The starting design was a 116-residue nanobody modelled against bacterial holo-[acyl-carrier-protein] synthase, where it lay across a helix and the neighbouring strands and loops.

Target sequence: MIIGIGTDIIEIDRMKEALQTNLRLSERLFTSGELDYCQQKCNSFESFAARFAAKEAMTKALGTGFRNYNWTDIEVVKDDLGKPSINLKGNALMKAEELGVTHIHLSLSHGKDYATAMVVLEGS

Starting nanobody: QLQLVESGGGLVQAGGSMRLSCAASGSIITSSMGWHRQAPGKQRELVAAITPDGSGYDDSVKGRFTISRDNTKNTVYLQMNSLKVEDTAVYYCARRIQKYSGPRYWGQGTQVTVSS

Predicted starting complex, target first:
């Protein structure tokens, strides 16, 4: 049963400007694993924007409830085949367990100017 | 048949510490494990959770309780410090075999009583 859905769109140039203007912002938004992955890419800000869109989509799918999420509680990772997925900790993990989430589905896409993400939560 | 056996509960003075253990009958490496509690007349509530990816805590116990696991012993722990009378409850261990997947299995529960 689908128990949550979220989507978001992020302007790549605004992500670039934000990260370049505030050097500590990247550490507040991204895990060390995400920083390592994105900084190795030729289009690093595209990768950052996609991951932030995924975090926003995930928070929308979980809902706002009484729990406040840290951005680093939601980590975008890739499996051995390069498929993106989400790992949770902190308040995001607690909310997912409370909702009875059994599967987290993630899709990322981007064009020239924008990155998008969609999250679908399955649960019992 | 999965089995979860809680231990370590009992009577403790407010401000004291206690460690709960939950032994699983199989490997917990891929599991989502959690501690829930149920006080008299209240609904069971999630207190702490742990997966291979990290852990989380309810705000009422953050900074006082620590969930951890030992994959070689297939055991999950709840270290409870600075205990309050409000922490009095039956504490249940819960497990999903794989994180974010499948049914949740429960232990029998262990009583924790915090006296003033």
């Amino acid at each position: 049963m689908i128990i949550g859905i979220g989507t978001d769109i992020i302007e790549i140039d605004r992500m670039k400007e934000a990260l370049q203007t505030n050097l500590r912002l990247s550490e507040r938004l991204f895990t060390s694993g995400e920083l390592d992955y994105c900084q190795q890419k030729c289009n690093s800000f595209e990768s950052f924007a996609a991951r932030f869109a995924a975090k926003e989509a995930m928070t929308k799918a979980l809902g706002t409830g009484f729990r406040n999420y840290n951005w680093t509680d939601i980590e975008v990772v890739k499996d051995d085949l390069g498929k993106p997925s989400i790992n949770l900790k902190g308040n995001a993990l607690m909310k997912a367990e409370e909702l009875g989430v059994t599967h987290i589905h993630l899709s990322l896409s981007h064009g020239k100017d924008y990155a998008t993400a969609m999250v679908v939560l399955e649960g019992s | 048949q999965l089995q979860l056996v809680e231990s370590g509960g009992g009577l403790v003075q407010a401000g004291g510490s206690m460690r709960l253990s939950c032994a699983a009958s199989g490997s917990i490496i891929t599991s989502s494990m959690g501690w829930h509690r149920q006080a008299p007349g209240k609904q069971r509530e999630l207190v702490a959770a742990i997966t291979p990816d990290g852990s989380g805590y309810d705000d009422s116990v953050k900074g006082r309780f620590t969930i951890s696991r030992d994959n070689t012993k297939n055991t999950v722990y709840l270290q409870m410090n600075s205990l309050k009378v409000e922490d009095t409850a039956v504490y249940y261990c819960a497990r999903r075999i794989q994180k974010y997947s499948g049914p949740r299995y429960w232990g029998q529960g262990t009583q924790v009583t915090v006296s003033s």

Every structure and binding outcome described here came from computation, not experiment. Residues are numbered sequentially along each chain, without an antibody numbering scheme.

On the target helix, Leu93 met Ala49 and Thr51 of CDR2, while Met94 and Glu98 met framework Leu46. Target Glu97 formed a hydrogen bond with Ser32 of CDR1 and salt bridges with Arg96 and Arg104 of CDR3. Binder Tyr100 and Ser101 paired their backbones with target His103 and Thr102, respectively.

## Trial 1: positions 49 and 100

A49L/Y100F scored below the starting design. Binder Ala49 had rested on target Leu93, while binder Tyr100 lay against target Leu88 and Ile104 and hydrogen-bonded to the Leu88 backbone. The variant had no reliable pose, so crowding by leucine and loss of the tyrosine hydroxyl were only possible explanations.

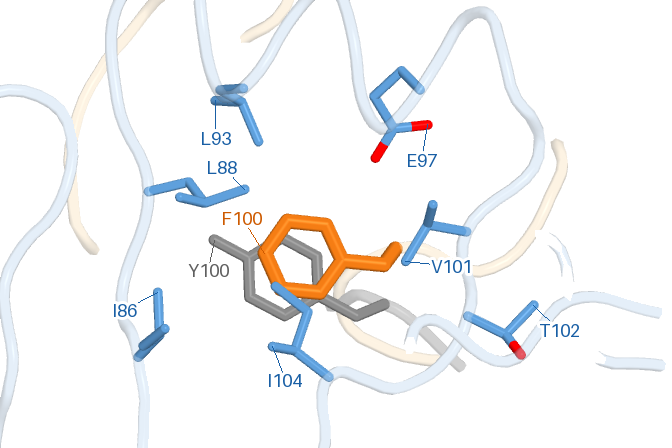
Y100F is shown near target Leu88, Leu93 and Ile104, with the old side chain gray, the new one orange and target residues blue. The close-ups each come from a single predicted structure, whose polar contacts are dashed; the text follows the consensus of the predictions, so the two can differ.

## Trial 2: positions 30, 32 and 56

With T30N/S32V/G56E, the modelled interaction became much weaker. In the binder, Thr30 had made no persistent contact, Ser32 had bonded to target Glu97, and Gly56 had grazed target Gly90, Leu93 and Met94. Valine removed a hydroxyl and glutamate added bulk and charge, but without a dependable pose the cause stayed unresolved.

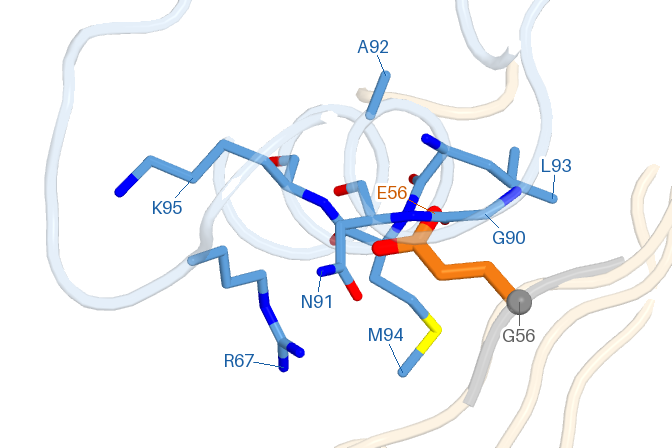
G56E is overlaid on the earlier pose beside target Gly90, Leu93 and Met94.

## Trial 3: positions 56 and 101

G56E/S101N was predicted to destabilize the complex severely. Binder Gly56 had sat at the edge of the target helix, and binder Ser101 had bonded to target Thr102 through backbone atoms, which asparagine also has. The variant could not be placed reliably, and the old contacts did not single out either substitution.

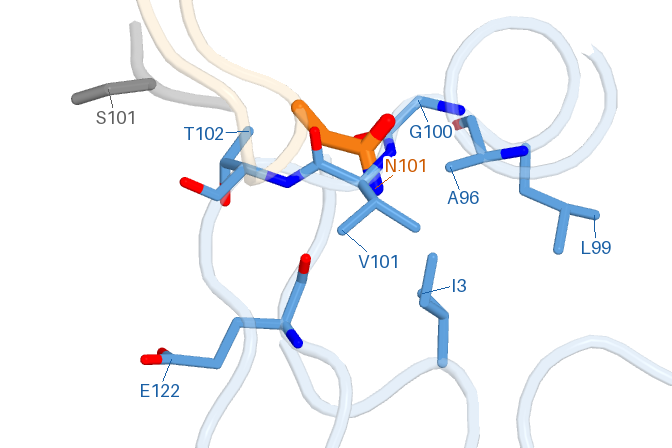
S101N is overlaid on the earlier pose near target Gly100, Val101 and Thr102.

## Trial 4: positions 55 and 100

The S55A/Y100P variant was expected to be a weaker binder than the start. Binder Ser55 and Tyr100 had made backbone hydrogen bonds with target Gly90 and His103, respectively. Proline lacks an amide hydrogen and restricts the chain, so it may have disturbed CDR3, although no clear pose emerged to confirm this.

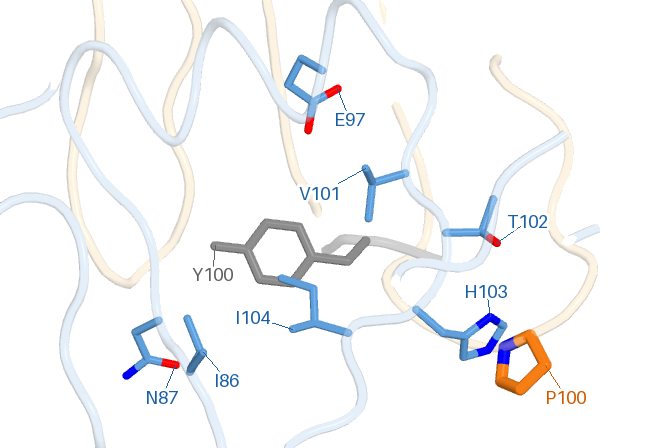
Y100P is overlaid on the earlier pose near target Thr102, His103 and Ile104.

## Trial 5: positions 32, 100 and 101

S32V/Y100G/S101N scored above the start and became the incumbent. Binder Val32 packed against target Glu97 where serine had hydrogen-bonded. In CDR3, Gly100 gave up the tyrosine's packing but still bonded through its backbone to target His103, which binder Asn101 only brushed.

Binder Arg96 gained a hydrogen bond to the target Val101 backbone, while those from binder positions 99, 101 and 104 to target Asn87, Thr102 and Glu97, respectively, disappeared. A more flexible loop may have settled more comfortably, but no substitution could be credited alone.

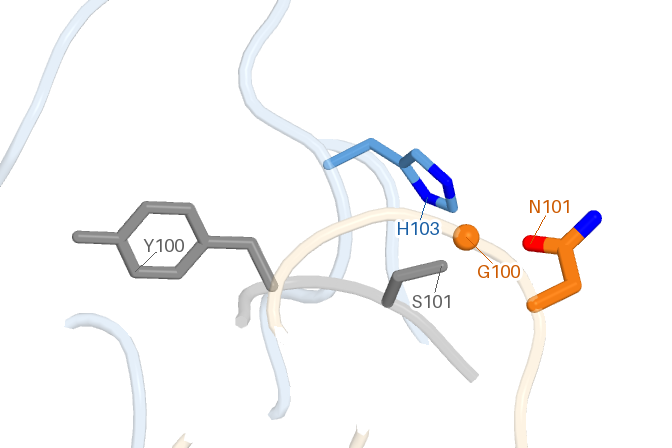
Y100G/S101N is shown beside target His103, with the old binder overlaid on the new pose.

## Trial 6: positions 30 and 97

T30N/I97P strengthened the modelled interaction and was carried forward. Neither binder position, one in CDR1 and one in CDR3, touched the target consistently before or after, so contacts did not explain the gain. Proline may have helped hold CDR3 in a suitable shape.

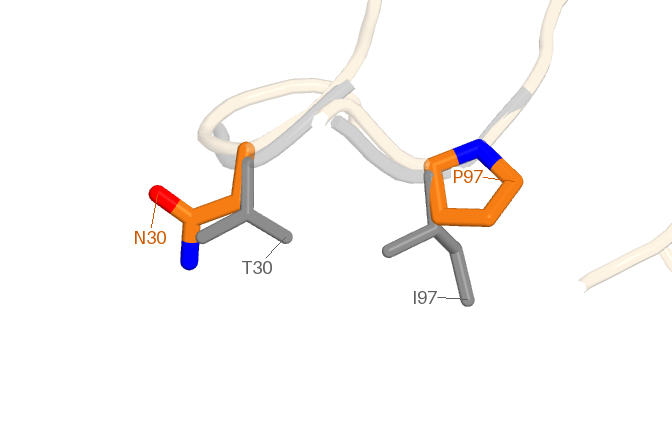
T30N/I97P is shown with no target residue close enough to be drawn.

## Trial 7: position 51

T51M scored far below the incumbent. Binder Thr51 had packed against target Leu93. Methionine kept that contact and also reached target Leu88, but nearby binder Asp53 lost its packing against target Asn87. The longer side chain may have displaced part of CDR2, so that touching more of the target gave a poorer fit.

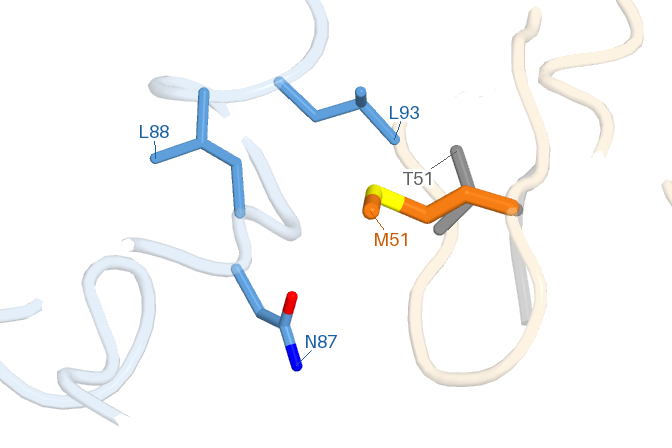
T51M is shown with target Asn87, Leu88 and Leu93.

## Trial 8: positions 55 and 56

S55T/G56E was expected to give a much weaker binder. Binder Ser55 had paired its backbone with target Gly90, and binder Gly56 had skimmed the adjoining surface. Adding a branched residue while removing the neighbouring glycine could have strained this part of CDR2, though the variant's placement was too uncertain to tell.

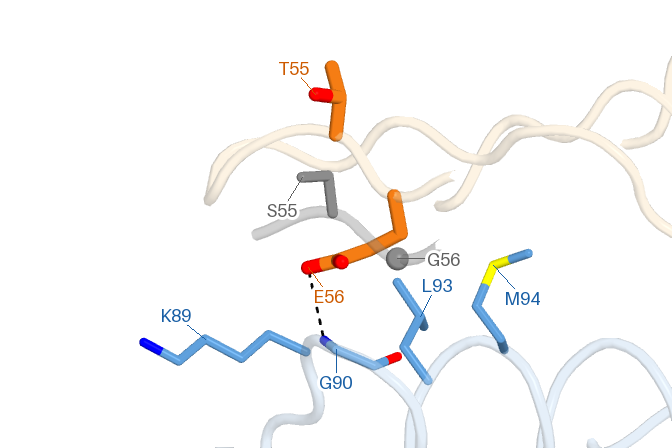
S55T/G56E is shown with target Lys89, Gly90, Leu93 and Met94.

## Trial 9: positions 56 and 99

G56E/K99R made the modelled interaction far weaker. In a shifted pose, binder Glu56 packed against target Gly90 and Met94 and hydrogen-bonded to the Gly90 backbone, while binder Arg99 reached target Val77. Binder Val32 gained contact with target Leu93, as did CDR3 with target His103.

However, binder Ala49 and Asp53 lost their packing against target Leu93 and Asn87, and binder Ser55 lost its bond to target Gly90. This mixed exchange did not readily explain so large a decline.

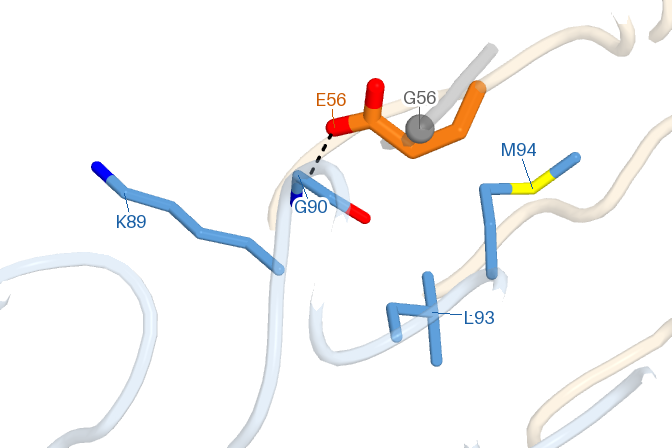
G56E is shown among target Lys89, Gly90, Leu93 and Met94.

## Trial 10: positions 52 and 56

P52S/G56E was predicted to stabilize the complex, and the variant became the incumbent. The pose shifted again, with the same Glu56 contacts and CDR2 losses as in trial 9. Binder Val32, Leu46 and Asp53 gained packing against target Leu93, Glu98 and Lys89, respectively.

Binder position 52 made no lasting contact as either residue. Removing its proline may have freed CDR2 to accommodate the glutamate.

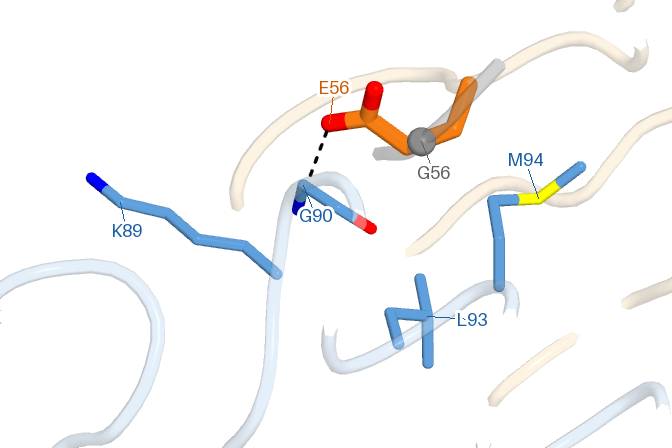
G56E is shown beside target Lys89, Gly90, Leu93 and Met94.

## Trial 11: positions 32 and 51

V32H/T51F scored far below the new incumbent. Binder Val32 and Thr51 had both rested on target Leu93, with the valine also meeting target Glu97. Two rings may have been too bulky for this shared space, though the variant yielded no trustworthy pose.

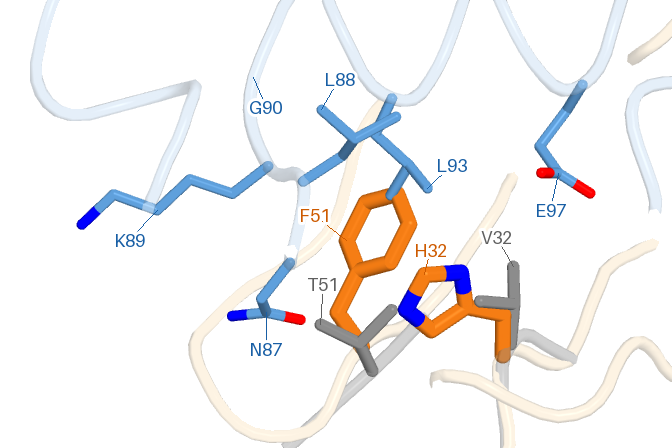
V32H/T51F is overlaid on the earlier pose near target Leu88, Leu93 and Glu97.

## Trial 12: positions 32 and 101

V32S/N101S, which restored two original serines, greatly weakened the modelled interaction. Binder Val32 had covered target Leu93 and Glu97, and binder Asn101 by now packed against target His103 and bonded to the target Ile104 backbone. No settled pose remained. Losing the valine's nonpolar surface was a plausible cause, but the substitutions were not separated.

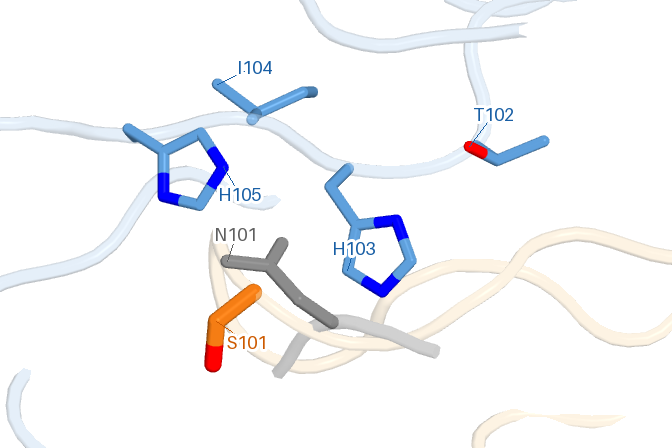
N101S is shown with target Thr102, His103, Ile104 and His105.

## Trial 13: position 99

The K99R variant was expected to be a stronger binder and replaced the incumbent. Binder Lys99 had lacked a steady partner, whereas arginine packed against target Val77, perhaps helped by its longer reach and broad guanidinium group.

This design differed from the trial 9 variant only by P52S. The earlier decline therefore seemed to depend on keeping binder Pro52, rather than on any inherent drawback of the arginine.

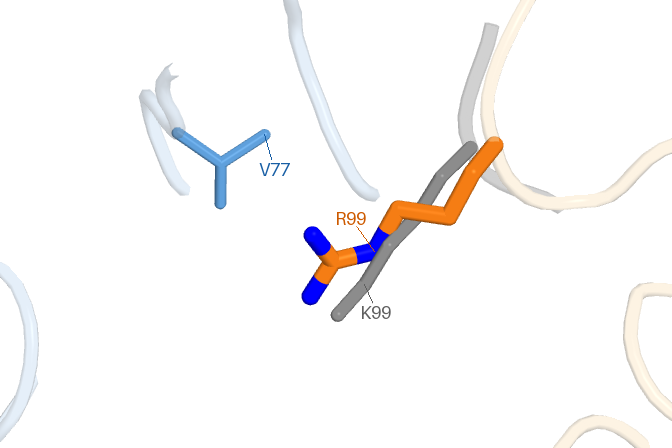
K99R is shown beside target Val77.

## Trial 14: positions 101 and 104

N101H/R104G was predicted to destabilize the complex greatly. Binder Arg104 had formed a salt bridge with target Glu97, bonded to the backbones of target Gly100 and Val101, and packed against target Gly100 and Thr102. Glycine offered no side chain for these roles, a likely cost. Histidine might also have disturbed binder Asn101's contacts with the target strand, but no reliable pose was available.

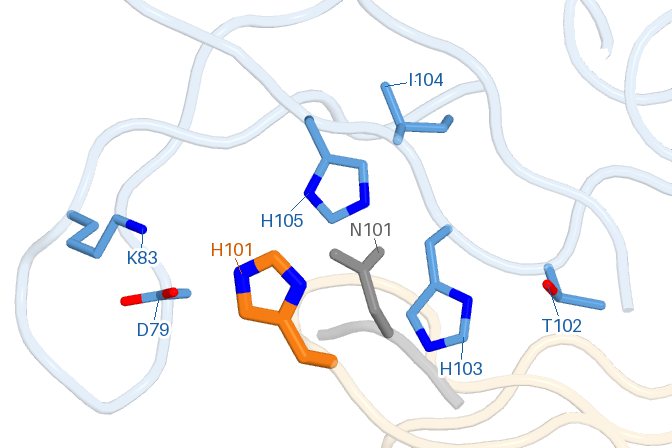
N101H is shown near target Thr102, His103, Ile104 and His105.

## Trial 15: positions 49, 56 and 101

A49M/E56W/N101S scored far below the incumbent. Binder Met49 packed against target Leu93, Met94 and Glu97, where alanine had hardly reached. Binder Trp56 kept contact with target Met94 but lost the glutamate's hold on target Gly90, while binder Ser101 retained the asparagine's contacts.

Binder Arg99 gained a salt bridge to target Glu75, and binder Gly100 a backbone bond to target Asn87. Yet binder Thr51 left target Leu93, and binder Asp53 lost target Asn87 and Lys89, suggesting that added bulk had unseated CDR2.

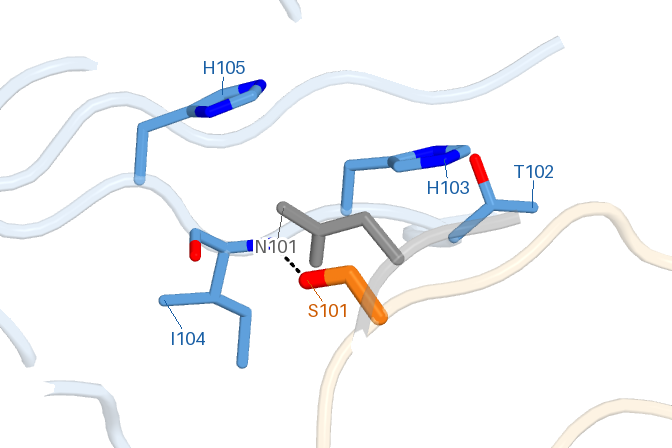
N101S is shown beside target Thr102, His103, Ile104 and His105.

## Trial 16: positions 99, 101 and 104

With R99V/N101Q/R104L, the modelled interaction became much weaker. CDR3 lost the arginines that had met target Val77 and Glu97, and its amide beside target His103 grew longer. Leucine could not replace a salt bridge, which may have mattered, but the pose was uncertain and the three effects were inseparable.

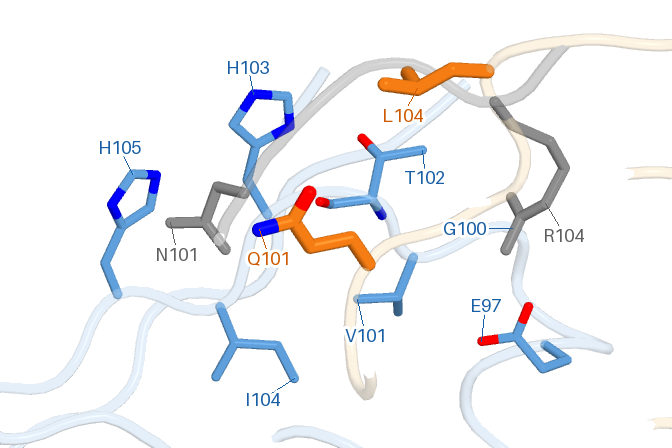
N101Q/R104L is overlaid on the earlier pose near target Glu97, Gly100, Thr102 and His103.

## Trial 17: position 102

G102L alone was expected to produce a far weaker binder. Binder Gly102 had made a backbone hydrogen bond with target Thr102, and the variant found no convincing pose. This pairing probably required either the close approach or the unusual backbone angles that glycine permits.

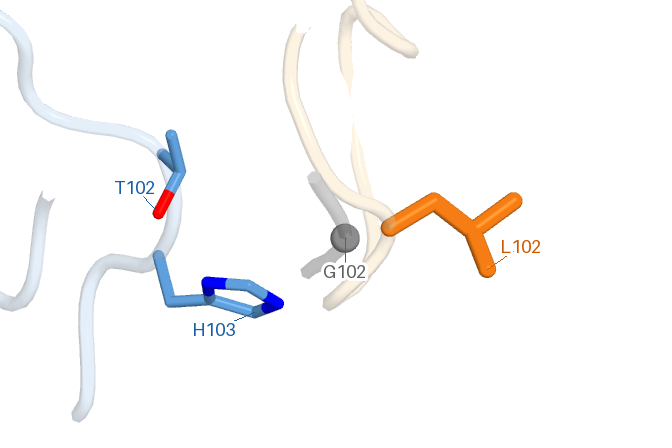
G102L is shown with target Thr102 and His103.

## Trial 18: positions 32 and 101

V32L/N101D was predicted to destabilize the complex sharply. Leucine enlarged the binder side chain facing target Leu93 and Glu97. Aspartate replaced the amide of binder Asn101 with a charged group unable to donate a hydrogen bond to the target Ile104 backbone. Either could have been responsible, and the variant could not be positioned with confidence.

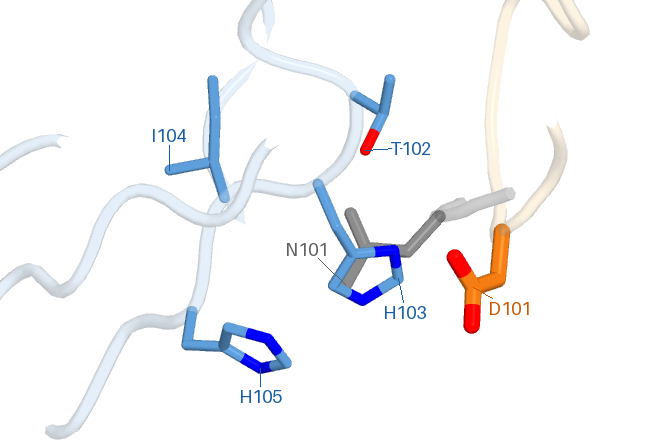
N101D is shown with target Thr102, His103, Ile104 and His105.

## Trial 19: positions 96 and 98

R96K/Q98H scored far below the incumbent. Binder Lys96 preserved the packing and salt bridge with target Glu97 but lost arginine's bond to the target Val101 backbone. Binder His98 only grazed target Asn87 and Leu88, where glutamine had hydrogen-bonded to Asn87.

Binder Thr51, Asp53 and Arg99 also lost contacts with target Leu93, Asn87 and Val77, respectively. Conserving charge and polarity was apparently insufficient without the same hydrogen-bond geometry.

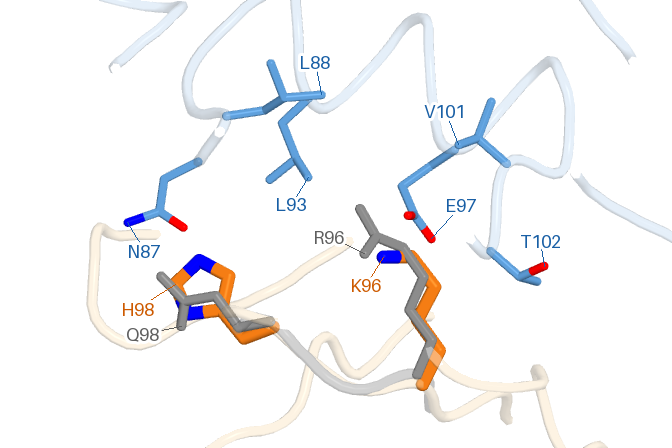
R96K/Q98H is shown near target Asn87, Leu88, Glu97 and Val101.

## The resulting design

The best design came from trial 13 and scored far above the start. It carried T30N/S32V/P52S/G56E/I97P/K99R/Y100G/S101N, and its interface was predicted with confidence.

Final nanobody: QLQLVESGGGLVQAGGSMRLSCAASGSIINSVMGWHRQAPGKQRELVAAITSDGSEYDDSVKGRFTISRDNTKNTVYLQMNSLKVEDTAVYYCARRPQRGNGPRYWGQGTQVTVSS

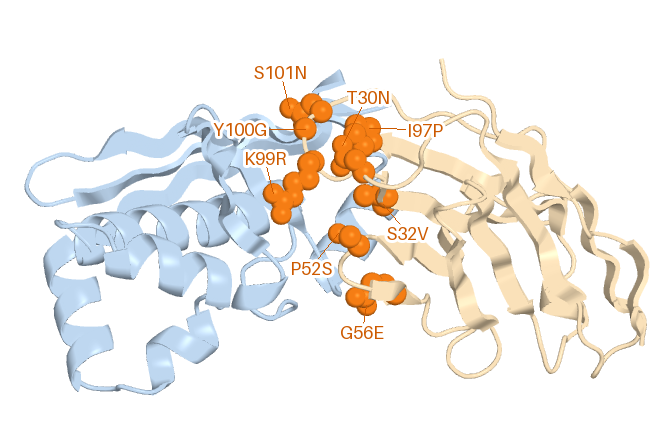
The whole final complex is shown with the target pale blue, the binder pale orange and the side chains that differ from the start as orange spheres.

## What the predictions favored

On the target helix, the predictions favored compact side chains around Leu93, supplied by binder Val32 and Thr51, with framework Leu46 covering target Met94, Glu97 and Glu98. Binder Arg96 and Arg104 each combined a salt bridge to target Glu97 with hydrogen bonding to the following loop. Binder Asp58 remained near the like charge of target Glu98, but no alternative was tried.

Along the target strand from Thr102 to Ile104, the preferred binder had glycine at 102 and a small, neutral hydrogen-bonding residue, asparagine, at 101. Binder Arg99 extended the interface to target Val77, while binder Asp53 and Gln98 supplied hydrogen bonds to target Asn87. Binder Glu56 suited target Gly90 and Met94, but appeared in improved designs only when serine replaced binder Pro52.

The predictions argued against methionine at binder position 51 and leucine at 102, each tested alone. Less directly, combined substitutions argued against added bulk at binder positions 32 and 49, tryptophan at 56, and replacing Arg96 or Arg104. Overall, they favored modest side chains at the helix, arginines around its glutamate, and loops able to meet the target's exposed backbone.